# Substitutions in a nanobody designed against a protein adenylyltransferase

The starting design is a 119-residue nanobody (VHH) modelled against a protein adenylyltransferase from Methanocorpusculaceae. All structures and binding outcomes here come from computation, not measurement.

Target sequence: MSIRQTVLETLEHEYPYLQERFGLVQLRLFGSVSRGEDSEESDIDLLYIFKPEYETYQNLFALHEYLTELFGRKVDLVSEEWSGERFLSVVLQDAVTCSAGGMA

Starting nanobody: QVQLVESGGGLVQAGGSLRLSCAASGSISNVYATGWYRQAPGKQRELVAAINRGGSTEYADSVKGRFTISRDNAKNTVYLQMNSLKPGDTAVYYCNLAQTVNPKLQFYWGQGTQVTVSS

Residues are numbered sequentially along each chain, not by an antibody scheme. The nanobody surrounds Y57, on a target helix, with residues from its framework and all three binding loops (CDRs). Binder Y37, F107 and W109 meet target F61 nearby, while binder E58 hydrogen-bonds to the target backbone. CDR3 also runs along a target strand, where binder L105 forms a backbone hydrogen bond with target L77 and binder K104 makes salt bridges to target D45 and D76.

## 1. N102G

Q: What happens when N102G removes a side chain from CDR3?

A: Computed binding goes up, and this variant becomes the current lead. Neither residue touches the target steadily. Elsewhere, binder Y32 loses its hydrogen bond to target E55, and binder R53 leaves target W82. These contacts do not explain the gain, though glycine may let the loop bend more easily.

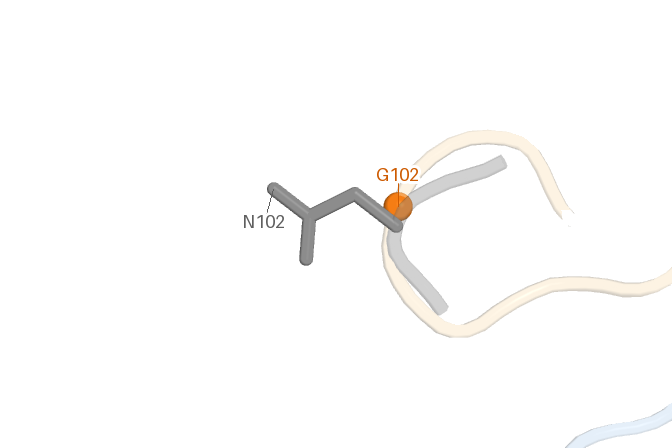
N102G, with no target residue near enough to draw; close-ups show the old side chain in gray, the new in orange and target residues in blue. These views use one predicted model apiece and draw its polar contacts as dashes; the text follows the consensus of the predictions, so the two can differ.

## 2. P103L

Q: How does P103L, at the next CDR3 position, compare?

A: It scores about level with the current lead and is not kept. Proline rests against target V78 and F87, whereas leucine meets only F87. Exchanging one nonpolar side chain for the other seems to bring no net benefit.

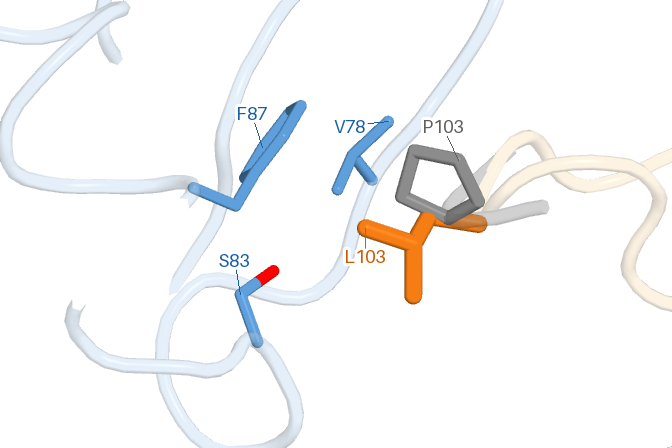
P103L beside target V78, S83 and F87.

## 3. F107T

Q: What follows when F107T puts a small polar residue in CDR3?

A: The variant scores far below the current lead. Phenylalanine lies against target F61 and H64, and with threonine the nanobody cannot be placed reliably. Threonine is probably too small and polar to cover this aromatic patch.

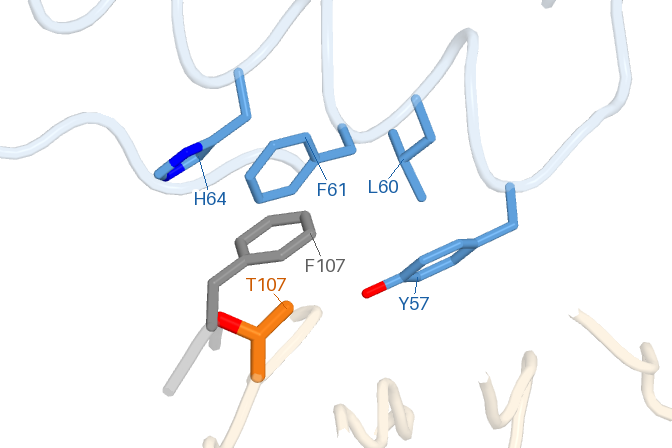
F107T with target Y57, L60, F61 and H64.

## 4. A98R

Q: How does the design respond to A98R in CDR3?

A: Computed binding goes down sharply. Alanine's methyl group sits against target Y57, while the arginine variant has no dependable bound structure. A long, charged side chain likely crowds the space around that tyrosine.

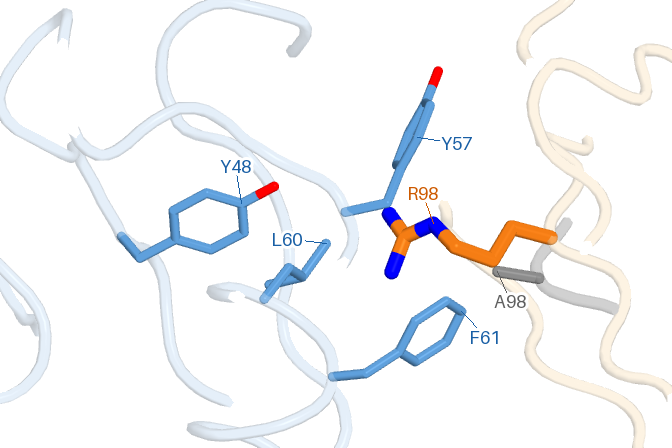
A98R near target Y48, Y57, L60 and F61.

## 5. E58D

Q: What does E58D do by shortening an acidic side chain in CDR2?

A: It is inferior to the current lead by the score. Glutamate contacts target T56 and Y57 and hydrogen-bonds to the backbone of target Y57 and Q58. Aspartate only grazes Q58, suggesting that the charge needs glutamate's reach to be useful.

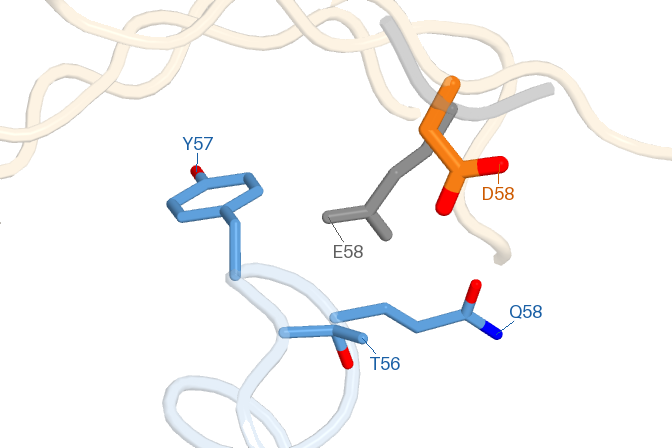
E58D alongside target T56, Y57 and Q58.

## 6. K104M

Q: What comes of removing a CDR3 charge with K104M?

A: Computed binding goes down a long way. Methionine still touches target D76, but gives up lysine's salt bridges to target D45 and D76 and its contact with V78. Binder Q106 also loses a hydrogen bond to target K74. This acidic patch appears to need a positive partner, beyond a side chain of similar size.

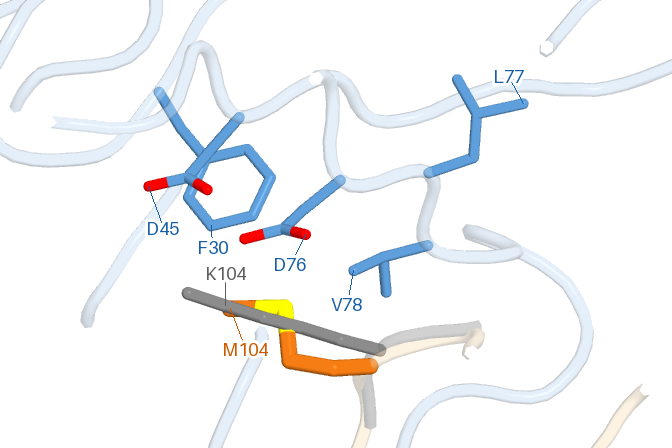
K104M with target D45, D76, L77 and V78.

## 7. L105D

Q: How does L105D, an acid in place of a CDR3 leucine, fare?

A: This variant is far inferior by the score. Leucine nestles against target Y48 and L60 while its backbone bonds to target L77. Aspartate yields no trustworthy model of the complex, plausibly because burying a charge among nonpolar neighbours is costly.

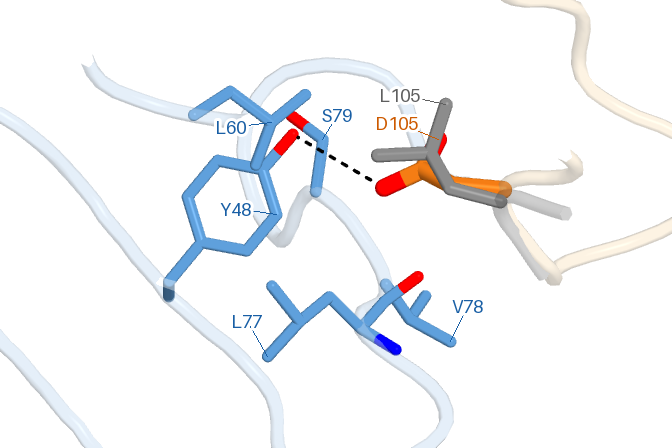
L105D among target Y48, L60, L77, V78 and S79.

## 8. L97F

Q: What is the effect of a larger CDR3 side chain in L97F?

A: The variant scores below the current lead. Both residues only brush target Y57, and binder N96 gains close contact with that tyrosine. The contacts offer no clear reason for the decline.

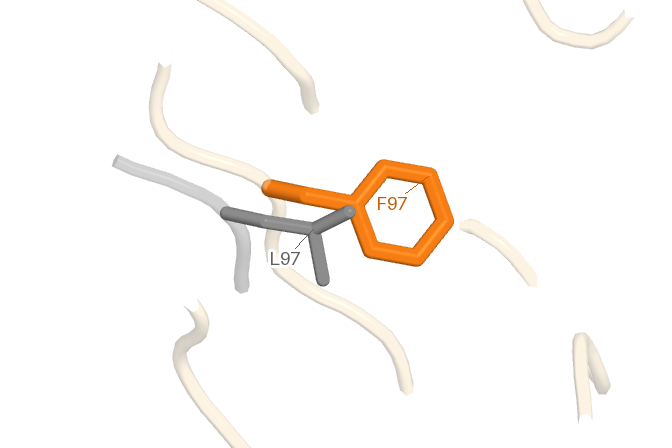
L97F, with no target residue close enough to show.

## 9. E58K

Q: What if E58K reverses the charge in CDR2?

A: It scores far below the current lead. Glutamate bonds to the backbone of target Y57 and Q58, but with lysine the binding arrangement is uncertain. Lysine's charged tip cannot accept hydrogen bonds from backbone amides. Together with E58D, this suggests that the site favors an acceptor of sufficient length.

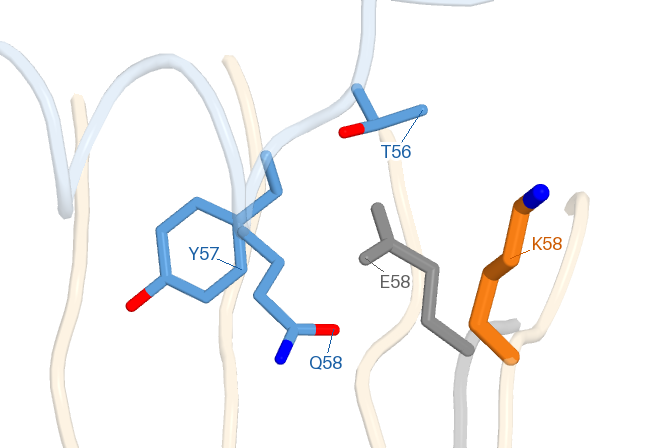
E58K next to target T56, Y57 and Q58.

## 10. P103Y

Q: How does an aromatic ring from P103Y affect CDR3?

A: Computed binding goes up, making N102G/P103Y the current lead. Tyrosine keeps proline's contact with target F87 and trades V78 for the target loop residues S83 and G84. Binder N96 also settles against target Y57. The broad ring may help by covering a surface that neither proline nor leucine engages.

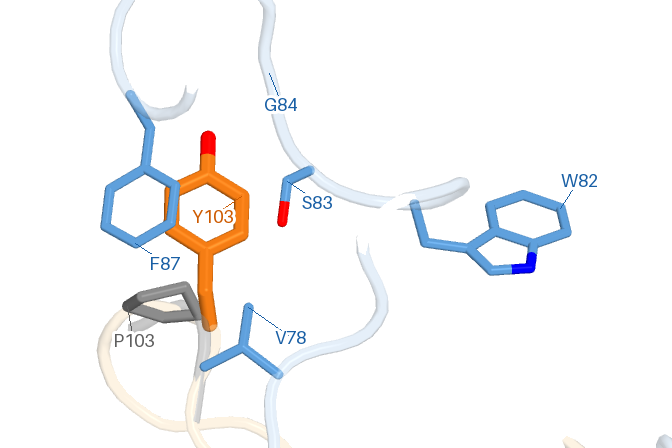
P103Y with target V78, W82, S83, G84 and F87.

## 11. L105F

Q: What does L105F change where CDR3 meets the target strand?

A: It is superior by the score and joins the current lead. Phenylalanine preserves the contacts with target Y48 and L60 and the backbone bond to L77, and now also presses against L77. Binder Y32, L47 and F107 gain contact with target W82, Y57 and L60 respectively, while binder N96 and F107 ease away from target Y57. The larger ring probably fills this nonpolar site more fully, consistent with the poor showing of aspartate.

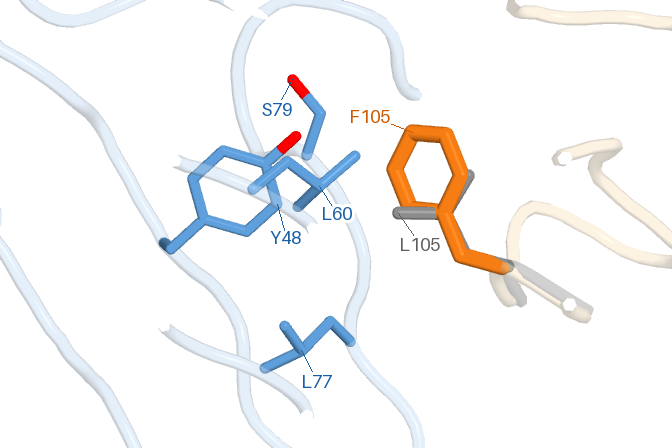
L105F beside target Y48, L60, L77 and S79.

## 12. T34I

Q: What happens when T34I makes a CDR1 position more hydrophobic?

A: The variant scores above the current lead, so T34I is carried forward. Neither residue has a lasting contact with the target. Elsewhere, binder Y37 gains a hydrogen bond to target Y57, binder N96 meets target F61, and binder F105 meets target W82. The benefit is presumably indirect, through the positioning of other side chains.

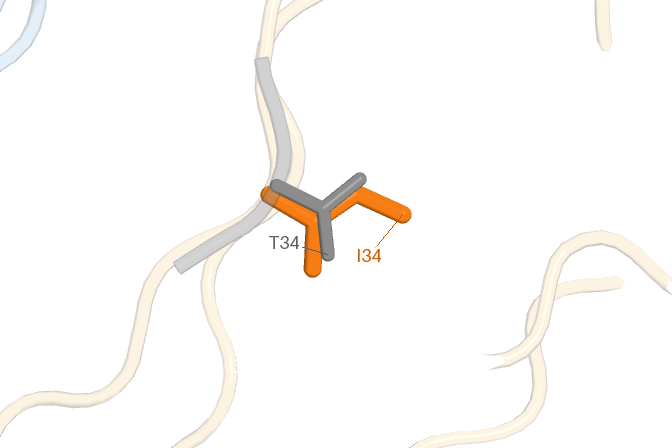
T34I, with no target residue within drawing distance.

## 13. Q106E

Q: How does Q106E, from amide to acid in CDR3, turn out?

A: Computed binding is essentially unchanged, and the current lead keeps Q106. Glutamine hydrogen-bonds to target K74, whereas glutamate makes no steady contact despite its complementary charge. That bond may therefore contribute little.

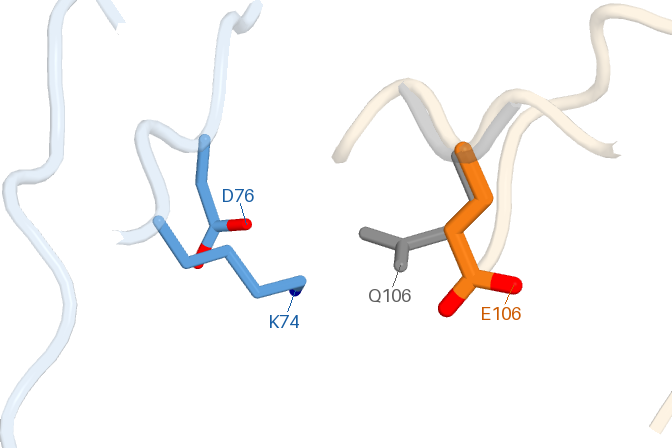
Q106E near target K74 and D76.

## 14. G35H

Q: What results from adding a CDR1 side chain with G35H?

A: Computed binding goes down steeply. Glycine makes only glancing contact with target Y57, and the histidine variant cannot be positioned with confidence. As with A98R, there may be no room for extra bulk beside that tyrosine.

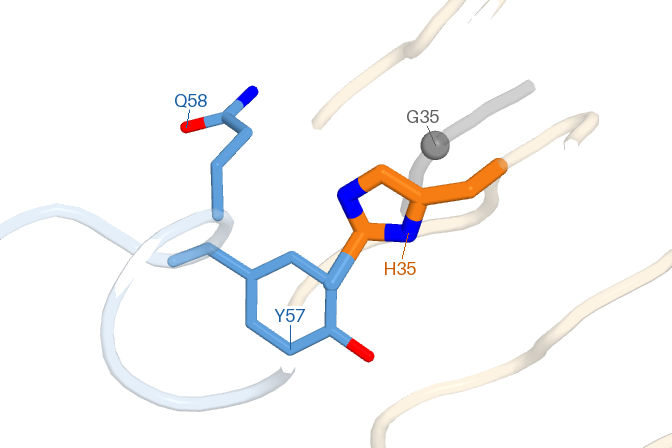
G35H with target Y57 and Q58.

## 15. F107K

Q: How does the long, flexible side chain of F107K perform in CDR3?

A: By the score, it is far inferior to the current lead. Phenylalanine now covers target L60, F61 and H64, while lysine gives no reliable bound arrangement. A charged chain, however long, seems unable to replace a flat nonpolar ring here.

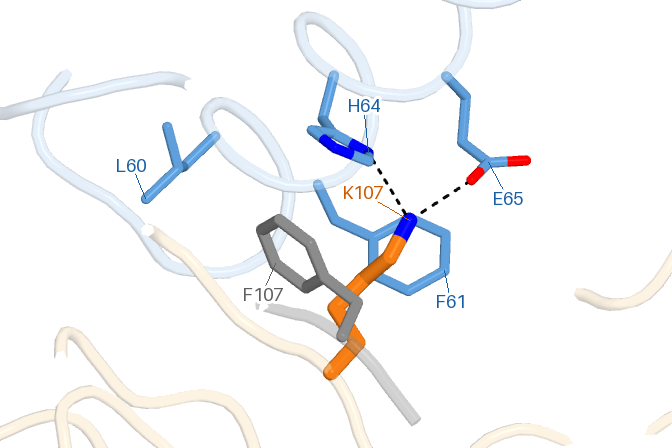
F107K alongside target L60, F61, H64 and E65.

## 16. F107V

Q: What about F107V, which keeps that position nonpolar?

A: It also scores far below the current lead. The ring that meets target L60, F61 and H64 is gone, and no convincing complex emerges. Considering threonine, lysine and valine together, the site appears to need size and aromatic shape as well as hydrophobicity.

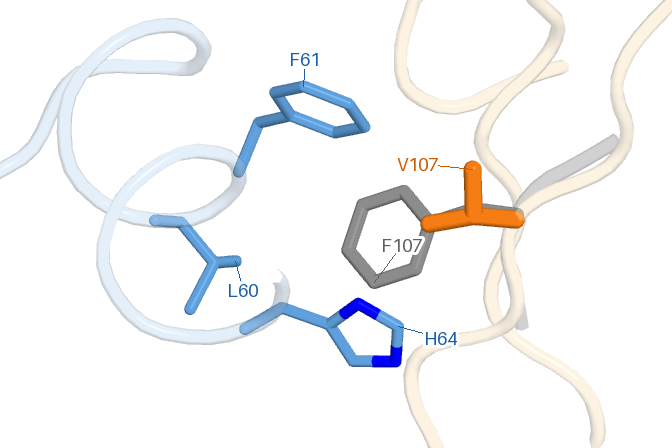
F107V beside target L60, F61 and H64.

## 17. Y103D

Q: What does Y103D do by exchanging a CDR3 ring for an acid?

A: Computed binding goes down, so tyrosine stays. In the current lead it lies across target S83, G84 and F87 and hydrogen-bonds to the G84 backbone. Aspartate merely skims target L77, V78 and F87, and binder N96 loses contact with target F61. The acid is probably too short to reach the loop and poorly suited to these nonpolar neighbours.

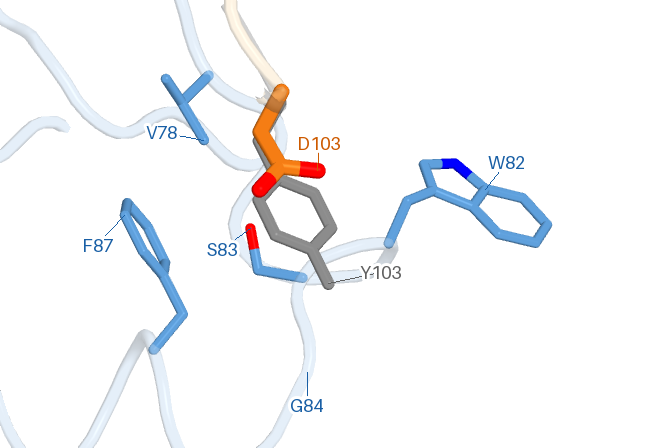
Y103D with target V78, W82, S83, G84 and F87.

## The final design

The best design overall is T34I/N102G/P103Y/L105F. It scores far above the starting nanobody, and its interface is predicted with confidence.

Final sequence: QVQLVESGGGLVQAGGSLRLSCAASGSISNVYAIGWYRQAPGKQRELVAAINRGGSTEYADSVKGRFTISRDNAKNTVYLQMNSLKPGDTAVYYCNLAQTVGYKFQFYWGQGTQVTVSS

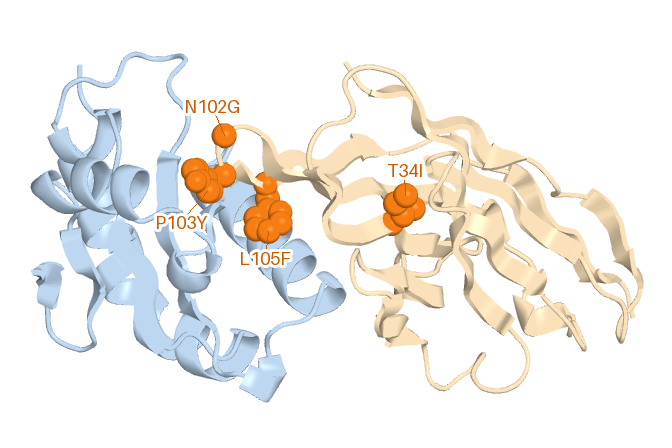
The final complex, with the target in pale blue, the binder in pale orange and side chains that differ from the start as orange spheres.

## What this target wants from a binder

The predictions favor a snug enclosure for target Y57, with hydrogen bonds from binder Y37 and N96 and small residues at binder positions 35 and 98. Beside it, binder E58 supplies an acceptor long enough to reach the target backbone.

In CDR3, they favor aromatic residues around a positive charge: binder Y103 against target S83, G84 and F87, binder F105 against target Y48, L60 and W82, and binder F107 across target L60, F61 and H64. Binder K104 pairs with target D45 and D76, next to the backbone bond with target L77. Away from direct contact, binder G102 and I34 are preferred.

For predicted binding, the changes to avoid in the binder are extra bulk at 35, 97 or 98, a shorter or positive side chain at 58, aspartate at 103 or 105, loss of the charge at 104 and loss of the ring at 107.